The target is shikimate kinase from Clostridia.

Target sequence: MKKSNIVLIGFMGTGKSVIGRKIAKELNMDFLDTDHEIEELVGMKIRDIFRCYGEKRFRSEETLVIKRVSLCENTVISCGGGVVLSAENVAALRRCGLMVELYADAQVIFERVKNNRNRPLLKGASVEDIEARYESRRKFYEVADIRIDTGLQNIEETVKTLKQAVSDLEGR

Starting binder sequence: QFEFFEDLSDEEMEEMIEAIYEIMEALKEENESDDEFSEEFMEEFLDLMEKNAEENGYDFDAEFQIFFFIFLP

In silico complex, binder last:
């Protein structure tokens, strides 16, 4: 299968959907968001899927959506943050497109939390647990072909960088 | 630079994170299952999160996004 898609992965706060829509428009590509596609498939908001059925059902529907979107062509696919946790999903996406990590400074959330360590509501264990969860997930994004640091670039600069990276890969 | 979480003050974000953590720990003590995010767990957990959002005037969707991206594997 010919690689014609751009697959955006990364943590929340990296602007995958905003940047994805902009690059799709500039490259004359379709756009879809896997979290939205899951909601459409099930007919429920993601939070309600979790409330009614739990994580296992959500991950099952997510896998089905990934199989479907991997058959798309000329599409910018904005992936939910947990998609990369499944090797099956990563394999399907890698076969269909260029995988791009939109990376933000890992410490943005932690710095907001850490700077208030004197607050009685936050326990030291909870901060360490959050850091461990973050670092564990960060390693999964290493499957990307390209990494763009959105903490160092504004939206317009990031779109330009993506456009150039796609052009370079196509031998242009 | 990005607008994600920019609508939340540091205080609001910290309060949401702590509430999520406290609710999770309380429910873990009640649930002995290895399936942390089961149907039963998630129903009660999200009901408590929604109640917390209503009591503090927070956007429940933002609170869920924090749980979804920070606490879910």
């Amino acid at each position: 299968m010919k690689k014609s898609n751009i697959v955006l992965i990364g943590f929340m706060g990296t602007g995958k959907s905003v940047i994805g829509r902009k690059i799709a428009k500039e490259l004359n590509m379709d756009f879809l968001d896997t979290d939205h596609e899951i909601e459409e498939l099930v007919g429920m908001k993601i939070r309600d899927i979790f409330r009614c059925y739990g994580e296992k059902r959500f991950r099952s529907e997510e896998t089905l959506v990934i199989k479907r979107v991997s058959l798309c062509e000329n599409t910018v696919i904005s992936c939910g943050g947990g998609v990369v946790l499944s090797a099956e999903n990563v394999a399907a996406l890698r076969r269909c497109g260029l995988m791009v990590e939109l990376y933000a400074d890992a410490q943005v959330i932690f710095e907001r939390v850490k700077n208030n360590r004197n607050r009685p509501l936050l326990k030291g264990a909870s901060v360490e647990d959050i850091e461990a969860r973050y670092e564990s997930r960060r390693k999964f994004y290493e499957v990307a072909d390209i990494r763009i640091d959105t903490g160092l670039q504004n939206i317009e600069e990031t779109v330009k960088t993506l456009k150039q990276a796609v052009s370079d890969l196509e031998g242009r | 630079q990005f607008e994600f979480f920019e609508d939340l003050s540091d205080e609001e974000m910290e309060e949401m994170i702590e509430a999520i953590y406290e609710i999770m720990e309380a429910l873990k003590e009640e649930n002995e299952s290895d399936d942390e995010f089961s149907e039963e767990f998630m129903e009660e957990f999200l009901d408590l999160m929604e109640k917390n959002a209503e009591e503090n005037g927070y956007d429940f969707d933002a609170e869920f996004q924090i749980f979804f991206f920070i606490f879910l594997p």

Every structure and outcome here comes from computation, and no binding has been measured.

## Variant 1: E18P/D35P/F71H

In the binder's second helix, Glu18 lies against target Leu121 and Leu122, hydrogen-bonding to the latter's backbone. Loop residue Asp35 pairs with target Lys56, and Phe71, in helix 4, touches target Ile130 and bonds through its backbone to Arg133.

This variant comes out far behind the starting design in the prediction, with no reliable placement on the target. Proline cannot donate a backbone hydrogen bond and may disrupt helix 2, though any of the replacements could contribute.

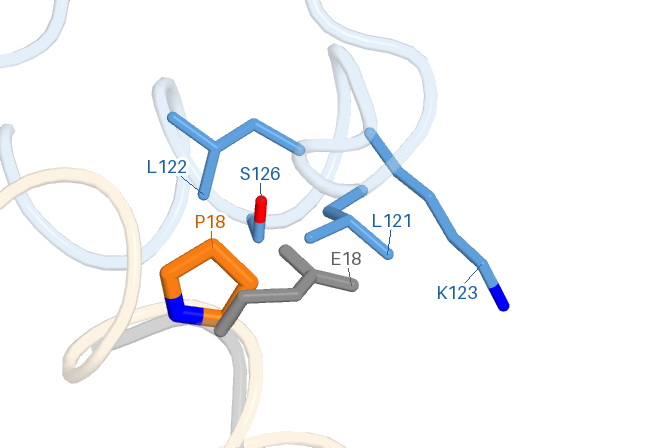
E18P, overlaid on the earlier pose near Leu121 and Leu122, with the old side chain gray, the new one orange and target residues blue. The close-ups each come from a single predicted structure, whose polar contacts are dashed; only those that persist from model to model count as bonds in the text.

## Variant 2: E39K/I70L/P73Q

Glu39, in helix 3, rests on target Tyr53, and Ile70 touches target Ile109 and Ile130. The terminal Pro73 makes a backbone hydrogen bond to target Arg59.

Predicted binding is much stronger, and all three replacements enter the running best. Lys39 reaches target Cys52 as well as Tyr53, while Leu70 retains only Ile130. Gln73 settles against target Phe11, Met12 and Gly81, hydrogen-bonding to the Met12 backbone and, through its own backbone, to Arg137. A flexible amide plausibly anchors the tail better than proline can, but its effect is not isolated.

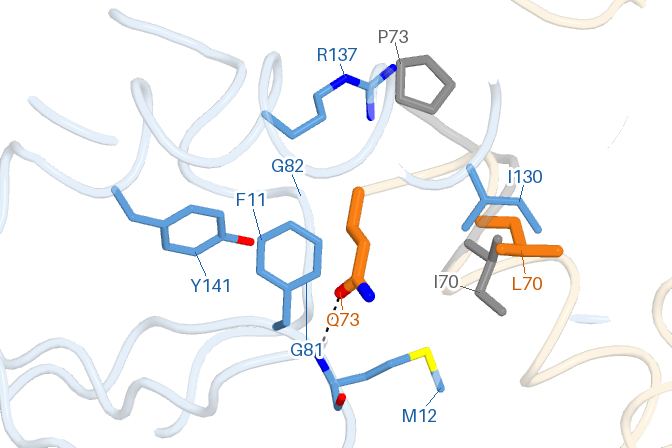
P73Q and I70L near target Phe11, Met12, Ile130 and Arg137, with the old binder overlaid on the new pose.

## Variant 3: Q65Y/L70A/L72A

All three positions lie in helix 4. Gln65 contacts target Met12 and Leu70 contacts target Ile130, while Leu72 sits against target Phe50 and Glu55, its backbone bonded to Arg59.

The prediction puts this variant far behind the running best. Tyr65 loses Met12 and Ala70 loses Ile130; Ala72 keeps Phe50 and the backbone bond but gives up Glu55. Alanine probably leaves too little side chain to fill these sites.

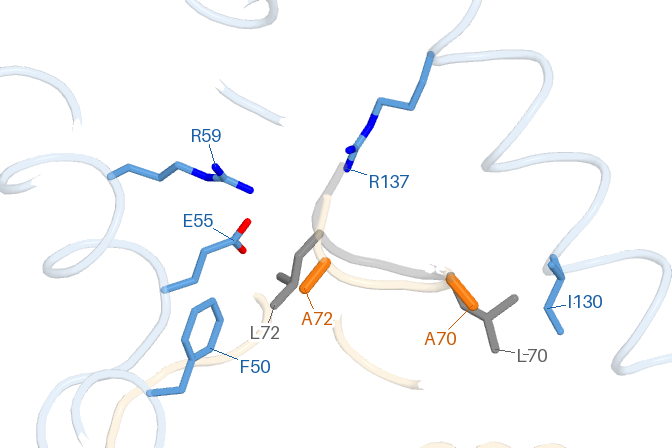
L72A and L70A beside target Phe50, Glu55, Arg59 and Ile130.

## Variant 4: K39R/E43L/L72P

Lys39 lies against target Cys52 and Tyr53, and Glu43 only grazes target Arg51. Leu72 has its contacts with target Phe50, Glu55 and Arg59.

Predicted binding is much weaker, and no dependable pose emerges. Proline may distort the end of helix 4, although the other replacements cannot be cleared.

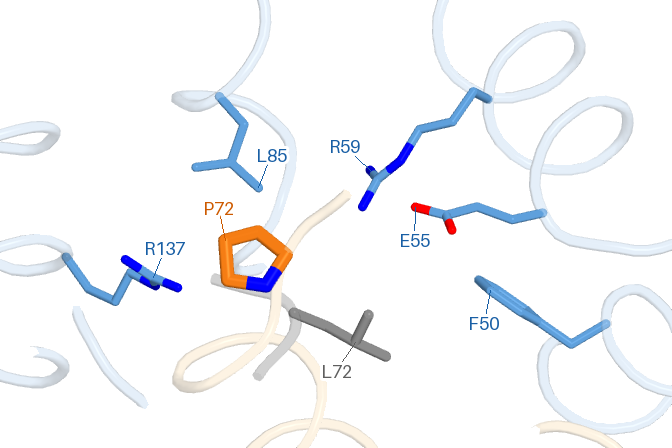
L72P near target Phe50, Glu55 and Arg59.

## Variant 5: L8I/E14S/L70I

Loop residue Leu8 bonds through its backbone to target Arg112. Glu14, in helix 2, touches and hydrogen-bonds to target Asn116, and Leu70 meets target Ile130.

The variant comes out ahead in the prediction and becomes the running best, with all three replacements carried forward. Ile8 and the restored Ile70 preserve those contacts. Ser14 keeps the Asn116 bond and adds contact with target Arg119, while binder Asp10 gains a backbone bond to Asn116. A smaller polar residue may let helix 2 sit more snugly against this target loop.

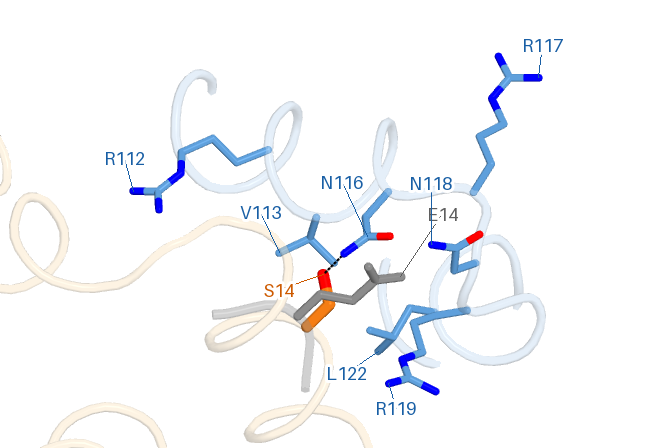
E14S among target Arg112, Asn116 and Arg119.

## Variant 6: S38G/F71Y/L72I

Ser38, in a loop, brushes target Gly54. Phe71 now lies against target Arg133, and Leu72 against target Phe50 and Glu55.

In the prediction this combination falls far behind, without a credible pose. Glycine loosens a loop, and isoleucine branches closer to the backbone than leucine does, so either might disturb the fit. No contacts are available to decide.

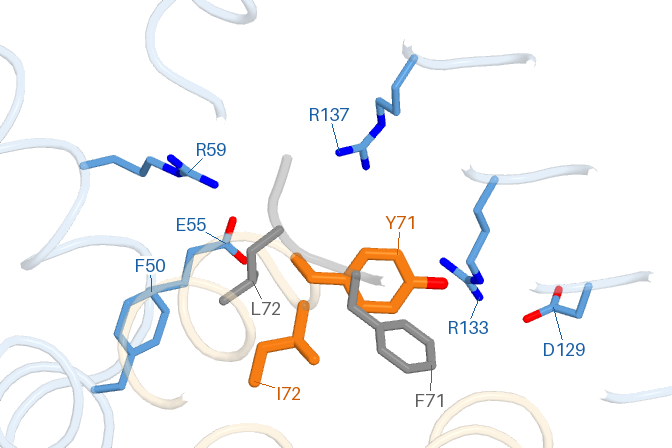
L72I and F71Y, overlaid on the earlier pose near target Phe50, Glu55 and Arg133.

## Variant 7: Q1F/M13F/F71Y

Gln1 makes glancing contact with target Gly13, Ala104, Asp105 and Gly151. Met13, in helix 2, rests on target Arg112 and Val113, and Phe71 on target Arg133.

Predicted binding is weaker. Phe1 remains peripheral, Phe13 adds target Ile109, and Tyr71 adds a backbone bond to Arg133. Meanwhile, binder Ile17 and Tyr21 both lose target Ile130, perhaps because the rigid ring at 13 nudges their helix. Since a pose survives here, Tyr71 alone is unlikely to explain variant 6.

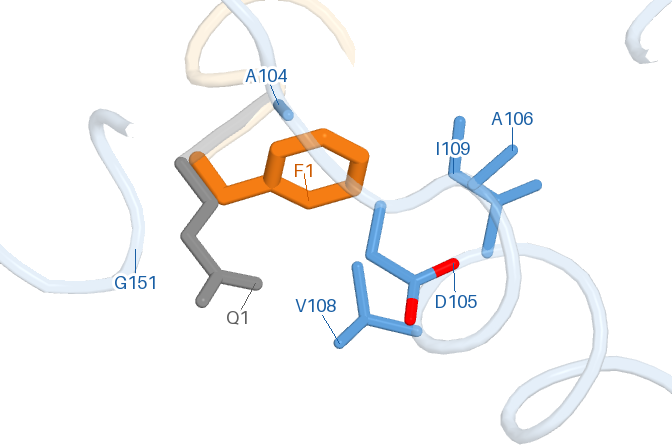
Q1F near target Ala104, Asp105 and Gly151.

## Variant 8: E3D/D10R/Y21R

Glu3 shares a backbone hydrogen bond with target Gly13. Asp10 forms a salt bridge with target Arg112 and a backbone bond to Asn116. Tyr21, further along helix 2, covers target Asp129 and Ile130 and hydrogen-bonds to Asp129.

The result is much weaker predicted binding, with a shifted pose. Asp3 and Arg21 find no lasting partners, and Arg10 only skims target Val113, Lys114 and Asn115. Reversing the charge beside these basic target residues is a likely cost, as is losing the tyrosine ring.

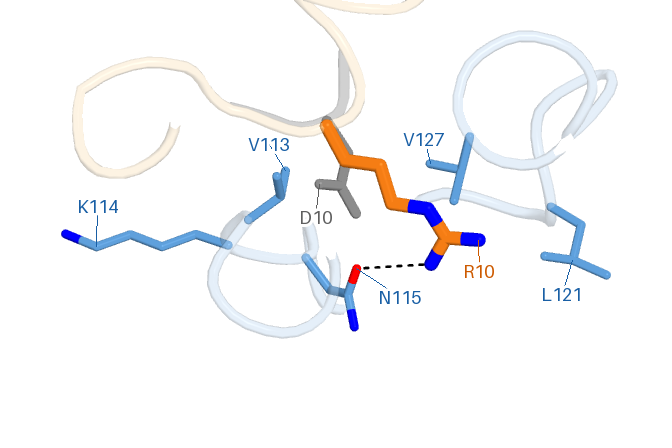
D10R near target Val113, Lys114 and Asn115, with the old binder overlaid on the new pose.

## Variant 9: F2N/S9D/E43K

Phe2, near the binder's N-terminus, nestles among target Gly13, Thr14, Ala104, Asp105, Ala106 and Ile109. Ser9 and Glu43 lightly touch target Arg112 and Arg51, respectively.

This variant trails by a wide margin in the prediction. The binder moves, Asn2 and Asp9 have no stable contacts, and Lys43 stays marginal. Binder Glu3 and Phe5 also lose contacts, suggesting that the Phe2 ring helps hold the whole segment down.

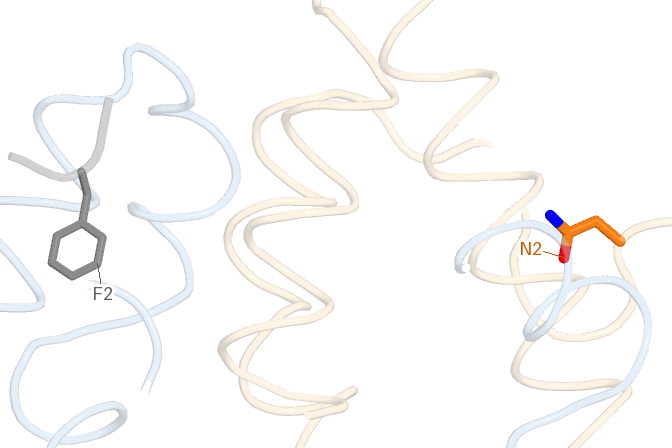
F2N, with the old binder overlaid on the new pose and no target residue near enough to draw.

## Variant 10: E15Y/L46Y/F64D

Glu15 makes a salt bridge with target Arg119. Leu46, in helix 3, touches target Phe50 and Arg51, while Phe64, in helix 4, covers target Ile46, Arg47 and Phe50.

The prediction places the variant behind the running best. Tyr15 holds no steady contact, and Tyr46 trades Phe50 for Arg47. Asp64 forms a salt bridge with Arg47 but leaves Ile46 and Phe50. The new ion pair apparently cannot repay the lost nonpolar contact and the lost Arg119 bridge.

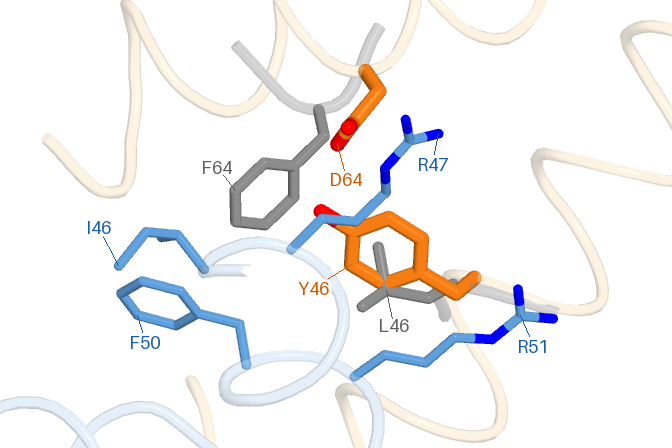
L46Y and F64D beside target Ile46, Arg47, Phe50 and Arg51.

## Variant 11: I17Y/Y21R/L70 restored by I70L

Ile17, in helix 2, sits between target Val113 and Ile130. Tyr21 and Ile70 also touch Ile130, and Tyr21 bonds to target Asp129.

Predicted binding becomes much weaker as the pose shifts. Tyr17 gains hydrogen bonds to target Asp129 and Arg133 but loses Val113, and Arg21 hardly reaches Asp129 despite its opposite charge. Leu70 keeps Ile130 and adds target Arg133 and Arg137. Because leucine served in variant 2, the helix 2 replacements are the likelier cause.

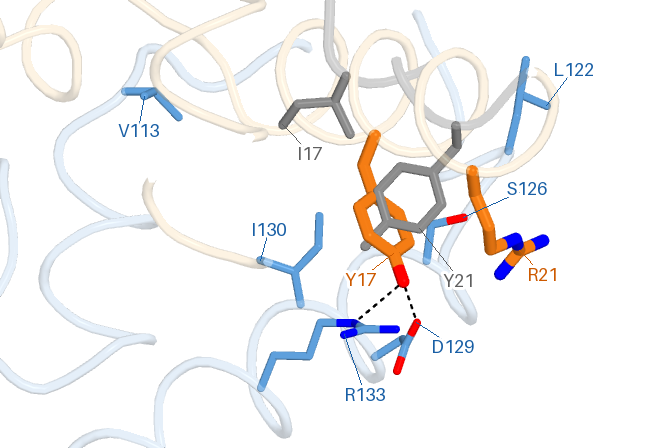
I17Y and Y21R near target Val113, Asp129, Ile130 and Arg133.

## Variant 12: F37L/S38N/F71V

Loop residue Phe37 lies against target Glu55 and hydrogen-bonds to it through the backbone. Ser38 grazes target Gly54, and Phe71 rests on target Arg133.

Here the prediction puts the variant far behind and cannot place it with confidence. Removing two aromatic rings may cost support at the interface or within the binder, but the cause is unresolved.

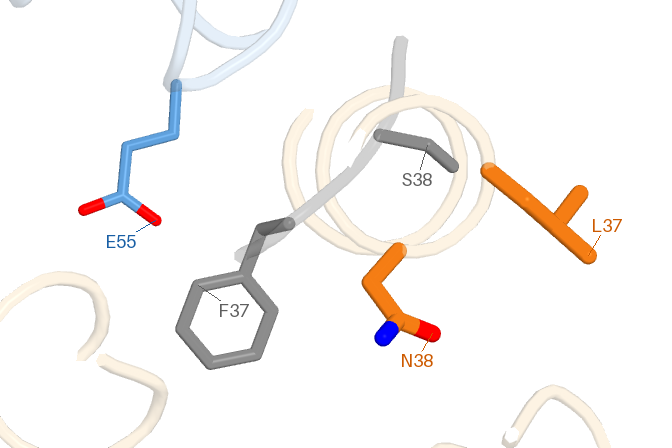
F37L and S38N, overlaid on the earlier pose beside target Glu55.

## Variant 13: I17M/D47Y/F71M

Ile17 contacts target Val113 and Ile130, and Phe71 contacts target Arg133. Asp47, in helix 3, pairs with target Arg51.

Much weaker binding is predicted, with no trustworthy pose. Tyrosine cannot replace the salt bridge, and flexible methionines may fit less firmly than the residues they displace. Their shares of the loss cannot be separated.

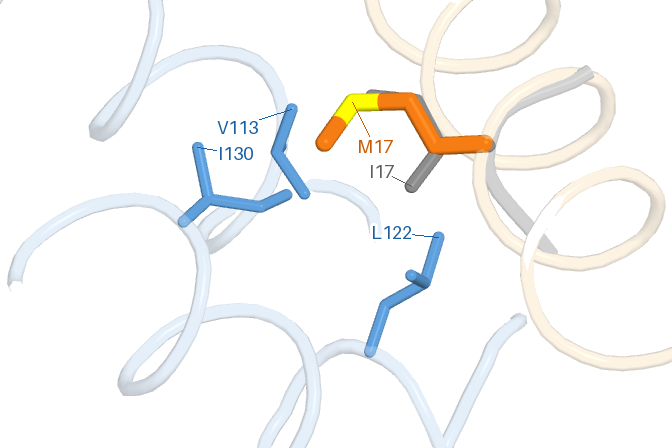
I17M, overlaid on the earlier pose near target Val113, Leu122 and Ile130.

## Variant 14: F2G/M13F/F60K

Phe2 occupies its site between target Gly13 and Ile109, and Met13 touches target Arg112 and Val113. Phe60, in helix 4, lies along target Arg47 and Arg51.

This variant comes out behind in the prediction. Gly2 has no persistent contact, Phe13 keeps the methionine's partners, and Lys60 brings a positive charge close to Arg47. The vacated site and charge repulsion are both plausible costs.

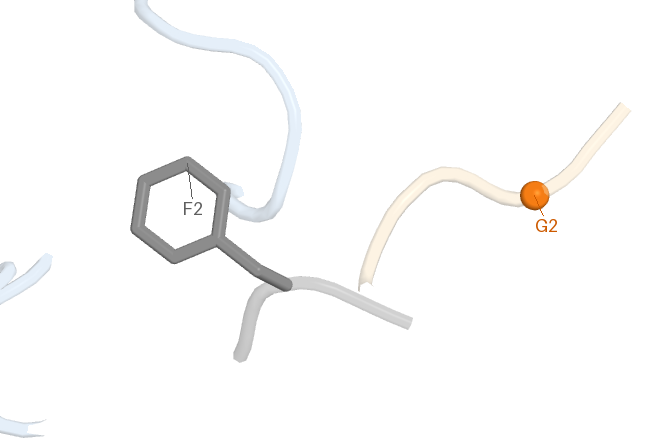
F2G, with the old binder overlaid on the new pose and no target residue within drawing range.

## Variant 15: F2M/Y21E/D61F

Phe2 again fills the site beside target Thr14 and Ala106. Tyr21 bonds to target Asp129, and Asp61, in helix 4, forms a salt bridge with target Arg47.

Predicted binding is far weaker, and the placement is uncertain. Glu21 would face another acid, Phe61 cannot form an ion pair, and Met2 lacks a flat ring; any of these could matter.

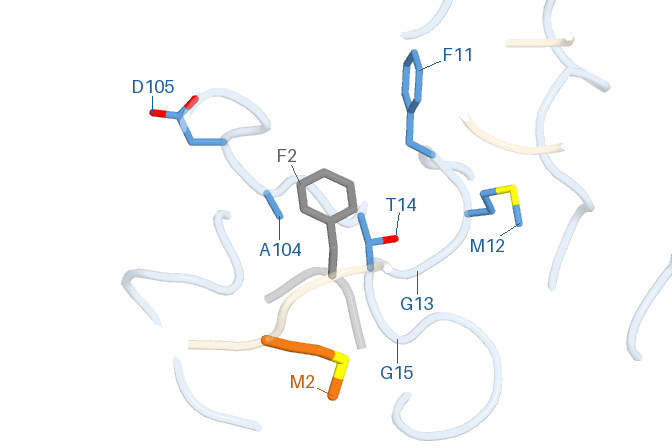
F2M, overlaid on the earlier pose near target Gly13, Thr14, Ala104 and Asp105.

## What the predictions favor

The best design overall is variant 5, which differs from the start by L8I/E14S/E39K/P73Q. It has a confidently modelled interface and much stronger predicted binding than the starting design.

Final binder sequence: QFEFFEDISDEEMSEMIEAIYEIMEALKEENESDDEFSKEFMEEFLDLMEKNAEENGYDFDAEFQIFFFIFLQ

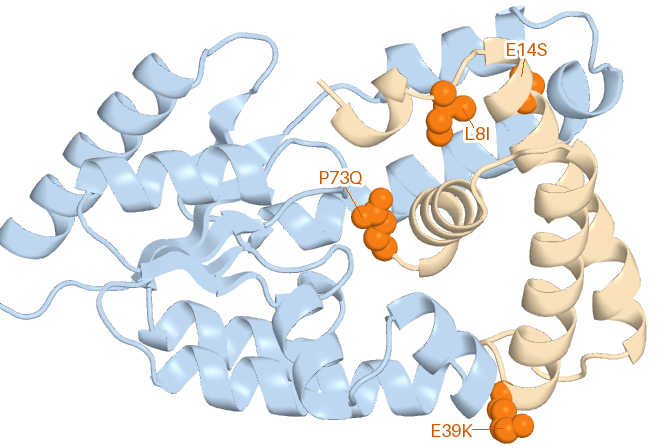
The final complex, with the target pale blue, the binder pale orange and side chains that differ from the start as orange spheres.

Since replacements always come in groups, single-position preferences are inferences. The predictions favor an aromatic ring at binder position 2, compact Ile17 and aromatic Tyr21 against target Ile130, and isoleucine or leucine at 70. Around target Phe50, they favor nonpolar cover from binder Met42, Leu46, Phe64, Phe68 and Leu72. Every variant replacing Phe2, Tyr21, Phe71 or Leu72 comes out behind in the prediction.

The target's arginines suit acidic partners: binder Asp10 for Arg112, Glu15 and Glu18 for Arg119, Asp47 and Glu50 for Arg51, and Asp61 for Arg47. Small polar Ser14, Lys39 and a terminal glutamine beside target Met12 accompany the predicted gains. The predictions argue against prolines in the interface helices, positive charges beside these arginines, and trading a well-fitted nonpolar or aromatic side chain for a tiny or charged one.